# Editing a minibinder against a bacterial HIT domain-containing protein

A histidine stands on a strand of the target, a bacterial HIT domain-containing protein, with a second histidine two positions along. The surrounding site mixes polar loop residues with hydrophobic side chains.

Target sequence: MESCVFCRIAKGELPASKVFEDASTLAFMDLQSVNPGHALVVVKPHRANIYELDDDLASAVFRTAARVARAVKKAYGCEGVTLLQANEPAGAQTVFHFHIHVLPRWEGDGLALAWPAKNPPREALEEMAAKLRAVI

Starting binder, 63 residues: PTLRERLKVMNLREIIEALANAENLEDARIAYEFIVKRMGGPTIDAVTHLDLVMLYLEEKAKQ

Computed backbone of the complex, before any changes:
């Protein structure tokens, strides 16, 4: 909160190159763009991660992310867009204020999103699904 | 104890908070270094965090 860089940007206490803003969301440019047009979409109130979003805020921030994704594709002519949102340190979150990276992508751009596939059997997949249904 | 010595015994969440609360550029870079080690390399999110903390400290120093 008082040490949160995204809260500071949302309050106007830290400068940012803003792209879009509505009542509850803000989009601005990442300082060290991994590719041209790399933007961040944040919720304005301090919510640490996806579990702290109510449905309205989740809908609003994803609408802003979609708007920004369309804009970066049109403006930069990227061959694709990756949206990346991480939750908790184990999920690779390192700013504890909910945000979505909008990453313009080109073939061969050097950004790797890969992990080893486990290929579980159908029975194991059904057990996983049942476990989720029980708590959803 | 030095910042490095303190960070060696912290968990990842605590190290990330040390970056967020860094009072100078050197401390921010040190905390980031520890994040990168624990995560197995730089990540987009961690680079964003370091950059914005450093910008904040630089802007604050101008005032």

Every structure and binding change here is computed, and none is checked by measurement. The binder's fourth helix supplies most of the interface, with further contacts from helices 2 and 3. Each trial is made on, and compared with, the best design so far, called the baseline.

## 1. D45K

Binder Asp45, on helix 4, hydrogen-bonds to the target's Thr94, His99 and His101 side chains and to the backbone of Thr94 and Val95. As a result of D45K, predicted affinity decreases sharply. The variant has no reliable placement on the target, probably because a long, positive lysine cannot accept hydrogen bonds as a carboxylate does.

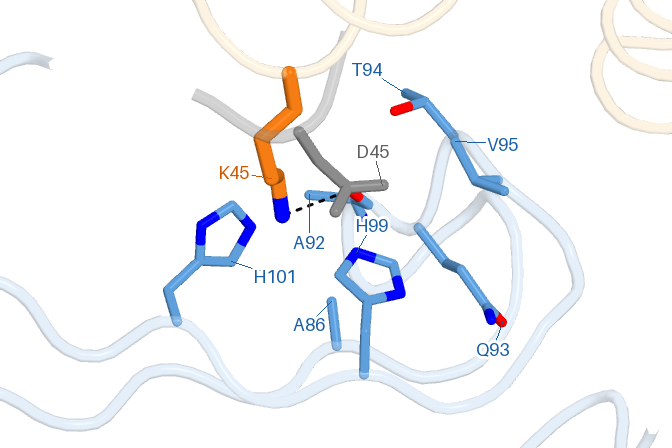
D45K near target Thr94, His99 and His101, with the old side chain gray, the new one orange and target residues blue. Dashes in these pictures mark polar contacts in a single prediction; the text counts only contacts that most of the models share.

## 2. D45N

The same histidine-bound aspartate becomes its neutral amide. I'd call D45N a predicted loser for binding the target, though a milder one than lysine. The bound arrangement is again uncertain. Since size hardly changes, the charge or the second acceptor oxygen seems to matter.

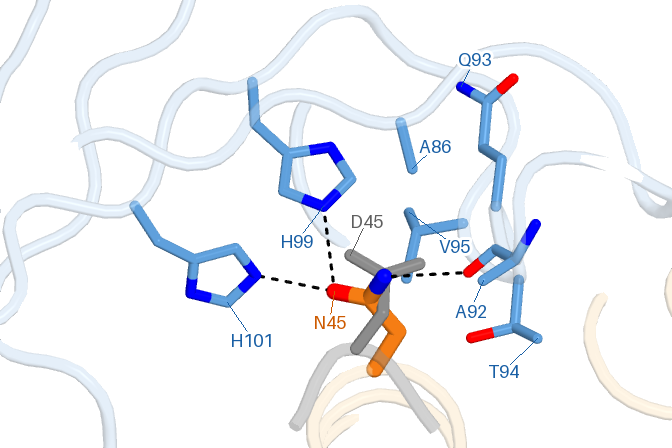
D45N beside target Thr94, Val95, His99 and His101.

## 3. D51Q

Binder Asp51 rests against target Leu31 and Gln32, near the like charge of Asp30. If D51Q is introduced, binding is predicted to stay about the same. Gln51 keeps the packing, removes the charge opposition and hydrogen-bonds to Gln32, apparently for little net gain. The edit is not kept.

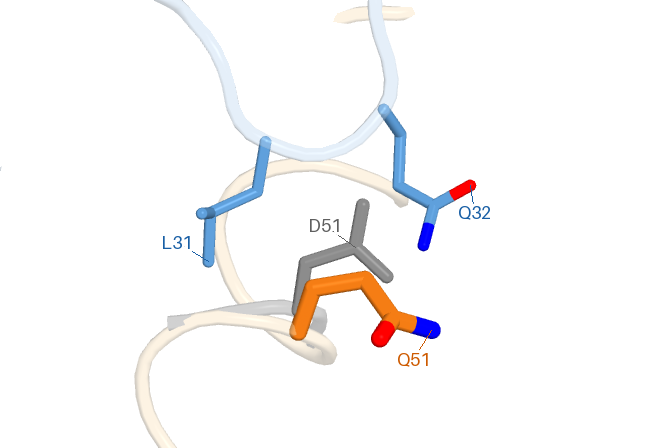
D51Q with target Leu31 and Gln32.

## 4. E59Y

Binder Glu59, late in helix 4, lies against target Pro15. The expected effect of E59Y is that binding gets neither stronger nor weaker. The ring meets the same proline and finds no new partner, which may be why. Glu59 stays.

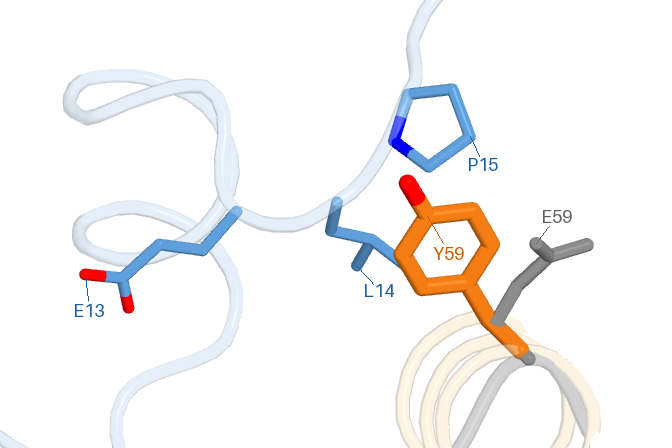
E59Y with target Glu13, Leu14 and Pro15.

## 5. I44T/L55A/Y56K

Binder Ile44 touches target Val34, His101 and Leu103, while Leu55 meets target Leu14 and Leu31, and Tyr56 meets target Arg8 and Leu14. Should I44T/L55A/Y56K be made, recognition of the target is predicted to deteriorate greatly. No dependable complex emerges. Lost hydrophobic surface and a lysine near Arg8 are plausible causes, but their effects cannot be separated.

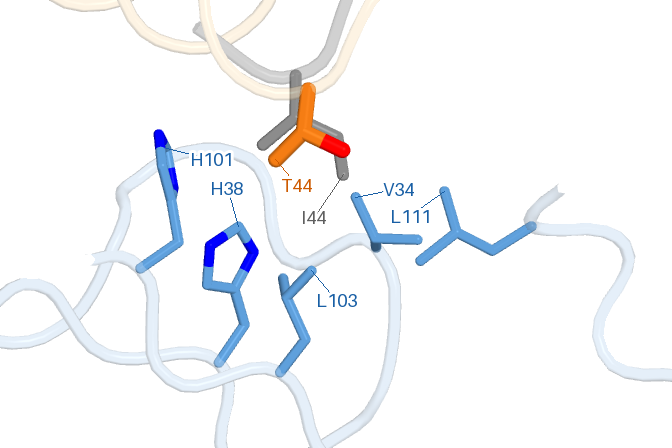
I44T among target Val34, His101 and Leu103.

## 6. A20M/I35L/L55I

Binder Ala20 grazes target Ser3, binder Ile35 grazes target Thr94, and binder Leu55 contacts target Leu14 and Leu31. As a result of A20M/I35L/L55I, computed affinity decreases. The binder's position is unresolved, so the cost could lie in added bulk at 20 or altered branching at 35 or 55.

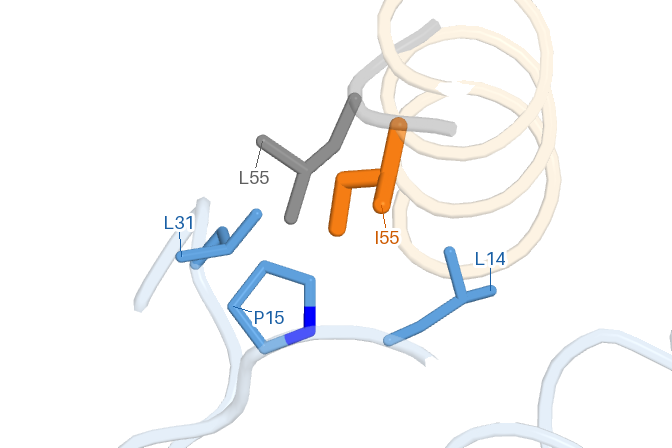
L55I with target Leu14, Pro15 and Leu31.

## 7. I35L

Binder Ile35, on helix 3 and just within reach of target Thr94, now changes alone. I'd call I35L a loser for modelled binding. It yields no trustworthy pose and could account for the previous loss. So faint a contact does not explain the result; perhaps isoleucine supports the binder's own packing.

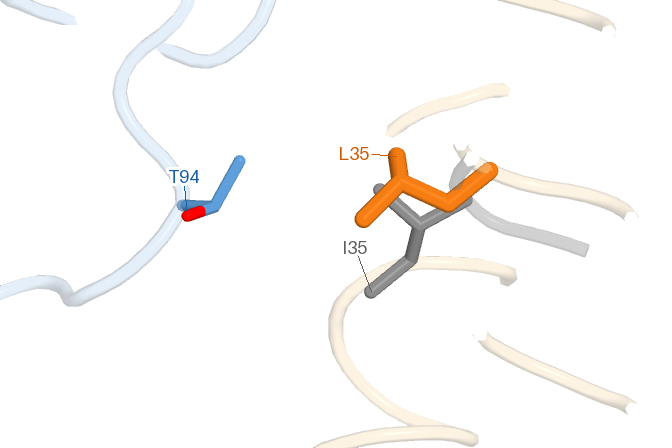
I35L near target Thr94.

## 8. T48F

Binder Thr48 sits against target Phe6 and hydrogen-bonds to target Asp30. The predicted effect of T48F is that binding gets much weaker. No convincing bound structure results. Phenylalanine lacks the hydroxyl, and its ring is probably too large for this space.

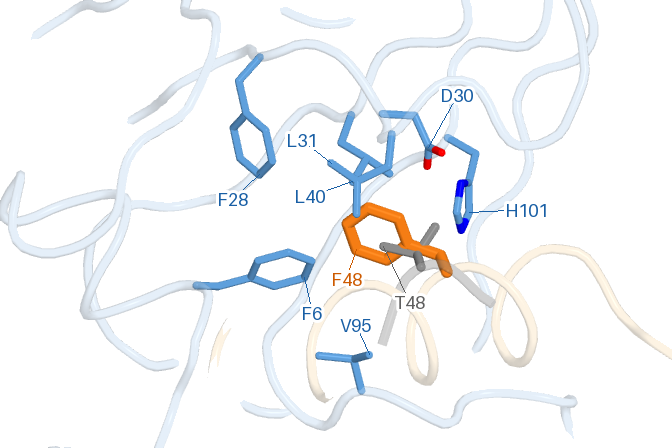
T48F among target Phe6, Asp30, Leu40 and His101.

## 9. R13K/A46G/L52G

Binder Arg13 lies on target Pro89 and Phe96, Ala46 touches target Thr94 and bonds to it through the backbone, and Leu52 contacts target Val5, Phe6, Ile9 and Leu31. Should R13K/A46G/L52G be made, recognition is expected to deteriorate severely. The docking becomes uncertain. The glycines remove packing surface and may loosen helix 4, although no edit is isolated.

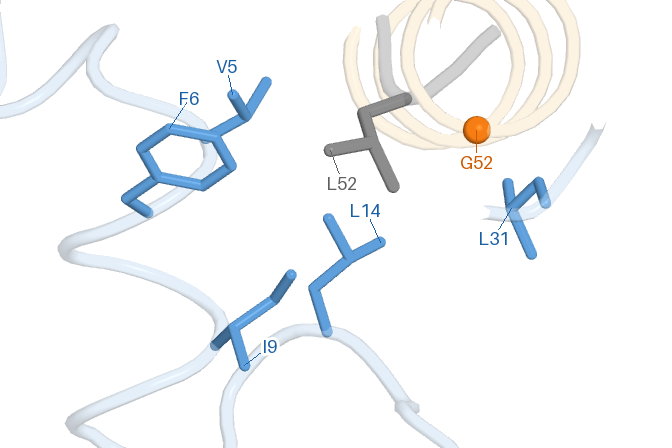
L52G, with the variant overlaid on the earlier design's pose, near target Val5, Phe6, Ile9 and Leu31.

## 10. L52F

Binder Leu52 faces the hydrophobic pocket lined by target Val5, Phe6, Ile9 and Leu31. As a result of L52F, predicted affinity increases greatly. Phe52 keeps those partners and also reaches target Phe28 and Leu40, suggesting that the ring fills space leucine leaves empty. Binder Asp45 loses its packing against target Thr94 but retains its hydrogen bonds. This design becomes the baseline.

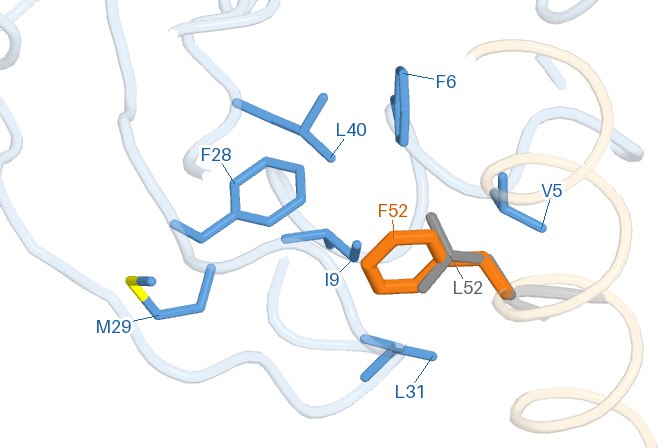
L52F among target Val5, Phe6, Ile9, Phe28, Leu31 and Leu40.

## 11. A20L

Binder Ala20, on helix 2, only brushes target Ser3. I'd call A20L a heavy loser for predicted binding. Leu20 now presses against Ser3, and binder Glu59 gains contact with target Leu14. These additions do not explain the loss, though a bulky nonpolar group may fit poorly beside the serine.

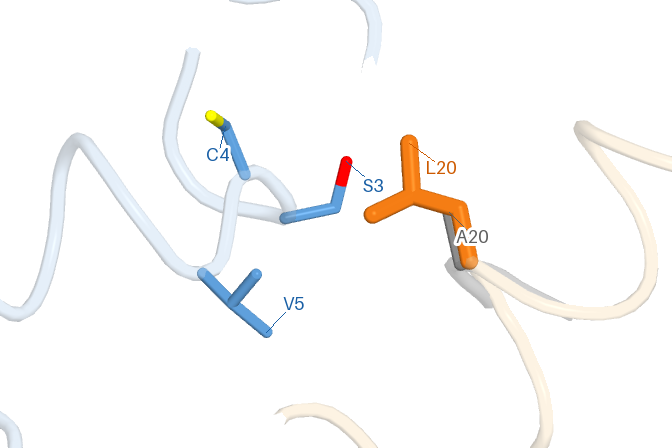
A20L beside target Ser3, Cys4 and Val5.

## 12. I16T/A46T/Y56E

Binder Ile16 contacts target Pro89, Thr94 and Phe96, Ala46 adjoins target Thr94, and Tyr56 lies on target Arg8 and Leu14. If I16T/A46T/Y56E is introduced, binding is predicted to weaken greatly. Thr16 loses Pro89, Thr46 keeps only its backbone hydrogen bond, and Glu56 adds a salt bridge with Arg8. Elsewhere, binder Ile44 leaves target Val34, and binder Asp51 loses a hydrogen bond it makes to target Gln32 in the baseline. The new charge pair apparently cannot offset the combined losses.

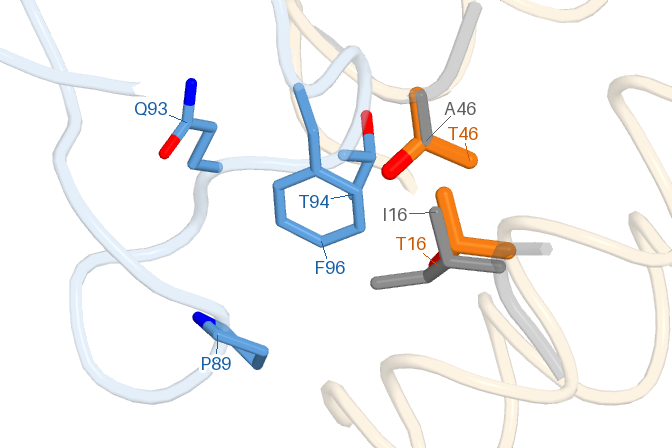
I16T/A46T with target Pro89, Gln93, Thr94 and Phe96.

## 13. L12M/D45L/E59D

Binder Leu12 touches target Pro89, Asp45 bonds to the target histidines, and Glu59 touches target Pro15. The computed effect of L12M/D45L/E59D is that binding gets far weaker. The model settles on no clear pose. Leucine at 45 is the main suspect, given trials 1 and 2, but the other edits may contribute.

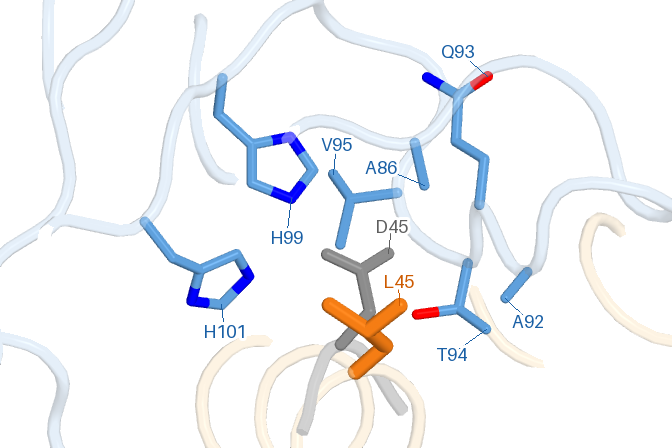
D45L facing target Thr94, His99 and His101.

## 14. E17Q/A46V/F52Y

Binder Glu17 skims target Phe96, Ala46 adjoins target Thr94, and Phe52 occupies the hydrophobic pocket. Should E17Q/A46V/F52Y be made, recognition is predicted to continue essentially unaltered. Gln17 remains peripheral, and Val46 preserves alanine's contacts. Tyr52 gives up target Phe6 and Leu40 but hydrogen-bonds to the backbone of target Met29, possibly an even trade. The baseline stands.

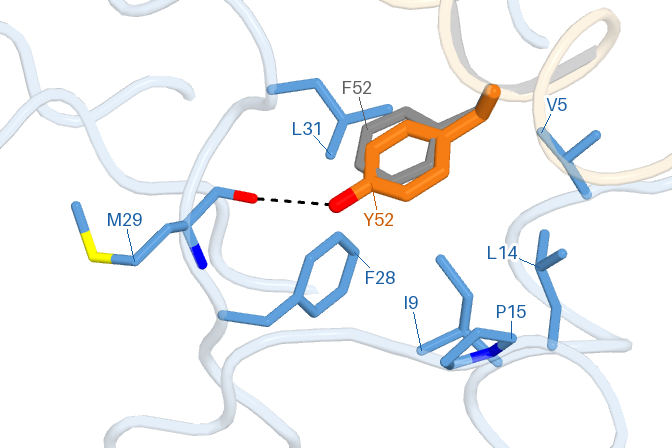
F52Y with target Val5, Ile9, Phe28, Met29 and Leu31.

## 15. D45A/F52W/E59D

Binder Asp45 engages the target histidines, Phe52 the pocket, and Glu59 target Pro15. As a result of D45A/F52W/E59D, modelled affinity decreases steeply. No contacts can be assigned with confidence. Losing the carboxylate at 45 could be enough, so whether the pocket accepts tryptophan remains open.

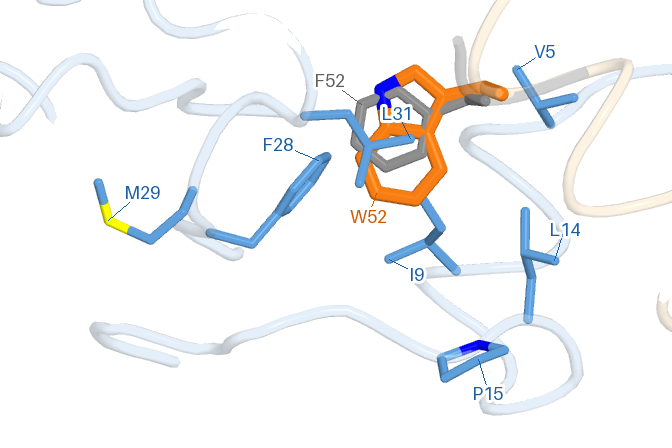
F52W near target Val5, Ile9, Phe28 and Leu31.

## 16. D51N/L55A/E59M

Binder Asp51 hydrogen-bonds to target Gln32 close to target Asp30, Leu55 covers target Leu14 and Leu31, and Glu59 meets target Pro15. I'd call D51N/L55A/E59M a predicted winner for binding the target. Asn51 keeps the hydrogen bond without the repulsion, and Met59 spans Leu14 and Pro15, while Ala55 scarcely reaches the leucines. Charge relief and methionine packing may both help, but different single edits at 51 and 59 are neutral in trials 3 and 4, and the credit belongs to the set. All three enter the baseline.

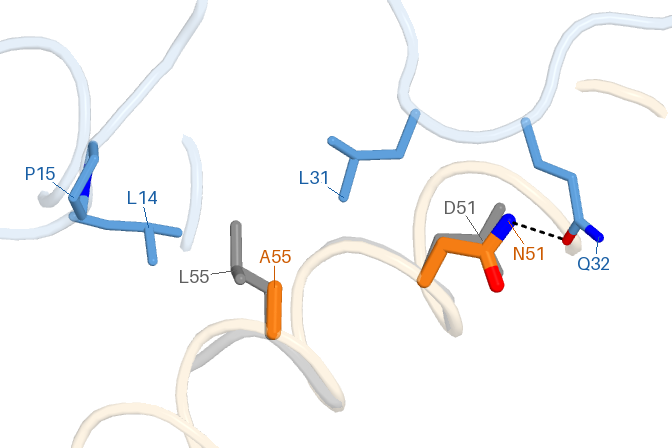
D51N/L55A with target Leu14, Pro15, Leu31 and Gln32.

## 17. I16D/I44Q/M59A

Binder Ile16 rests on target Pro89, Thr94 and Phe96, Ile44 on target His101 and Leu103, and Met59 on target Leu14 and Pro15. If I16D/I44Q/M59A is introduced, binding is expected to weaken sharply. Asp16 loses Pro89, and Ala59 has no stable partner. Gln44 exchanges Leu103 for target His38 and a hydrogen bond to the target's Gln32 backbone. Binder Ala20 gains target Ser3, but binder Arg13, Met39 and Ala46 shed packing against the target's Pro89 or Thr94. Reduced nonpolar contact is the likely shared cause.

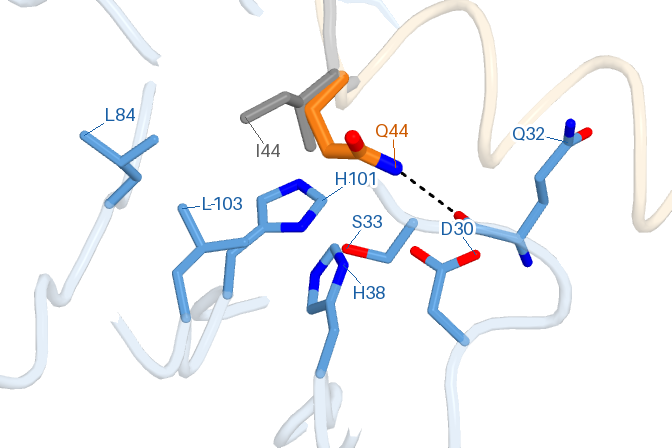
I44Q among target Gln32, His38, His101 and Leu103.

## 18. E17N/A20G/D45E

Binder Glu17 and Ala20 lightly touch target Phe96 and Ser3 respectively, while Asp45 bonds to the target's histidines, Thr94 and Val95. The predicted effect of E17N/A20G/D45E is that binding gets weaker. Asn17 and Gly20 stay marginal. Glu45 still reaches the histidines and adds packing, but loses the bonds to the Thr94 side chain and Val95 backbone. Binder Ala46 and Thr48 also lose packing against target Thr94 and Leu40 respectively. Glutamate may be too long, although glycine could also destabilize helix 2.

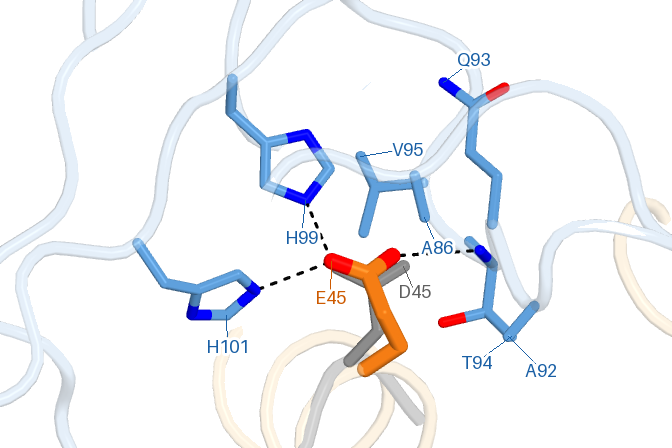
D45E with target Thr94, Val95, His99 and His101.

## 19. F52M

Binder Phe52 now contacts target Val5, Phe6, Ile9, Phe28, Asp30, Leu31 and Leu40. Should F52M be made, recognition is predicted to deteriorate greatly. Met52 reaches all of these except Asp30, while binder Thr48 loses target Leu40 and binder Asn51 loses its bond to target Gln32. A flexible chain probably fills the pocket less snugly than a rigid ring, even with similar neighbors.

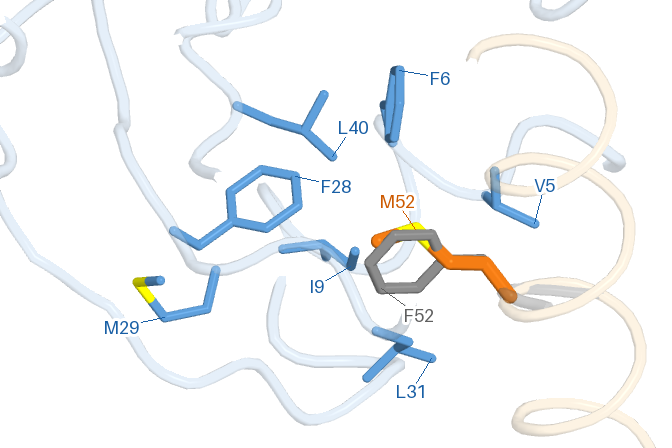
F52M among target Phe6, Ile9, Phe28, Leu31 and Leu40.

## The resulting design

The best design comes from trial 16 and carries D51N/L52F/L55A/E59M. Its predicted binding is far better than that of the starting binder, and its interface is modelled with confidence.

Final sequence: PTLRERLKVMNLREIIEALANAENLEDARIAYEFIVKRMGGPTIDAVTHLNFVMAYLEMKAKQ

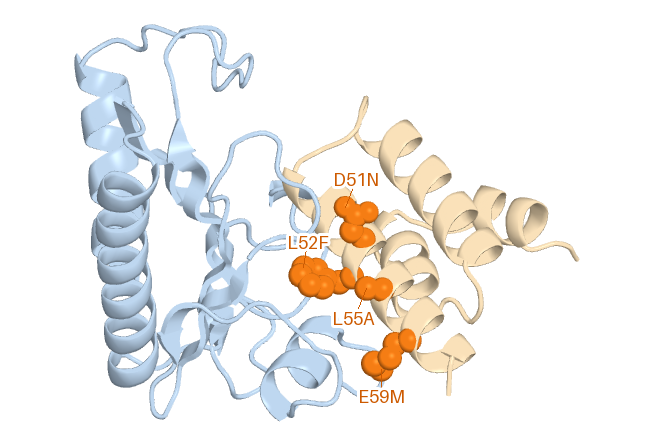
The whole final complex, with the target pale blue, the binder pale orange and side chains that differ from the start as orange spheres.

## What this target wants from a binder

The predictions favor a helix carrying a polar anchor and an aromatic one. At binder position 45 they favor aspartate, whose short carboxylate links target His99 and His101 with the loop at Thr94 and Val95. At 52 they favor phenylalanine over leucine or methionine for the pocket reaching target Phe28 and Leu40; tyrosine is tolerated in one combination.

Between the anchors, the small hydroxyl-bearing binder Thr48 suits target Asp30. Nonpolar binder Ile16 and Ile44 appear worth keeping, though that evidence comes from combined edits. Neutral Asn51, small Ala55 and hydrophobic Met59 are favored as a group, facing target Gln32, Leu31, Leu14 and Pro15.

The predictions argue against removing the negative charge at binder position 45, adding bulk at 48 or 20, and exchanging Ile35 for leucine. Glycine in the helices is also suspect. A new hydrogen bond or salt bridge is not expected to help much when it comes with a loss of hydrophobic packing.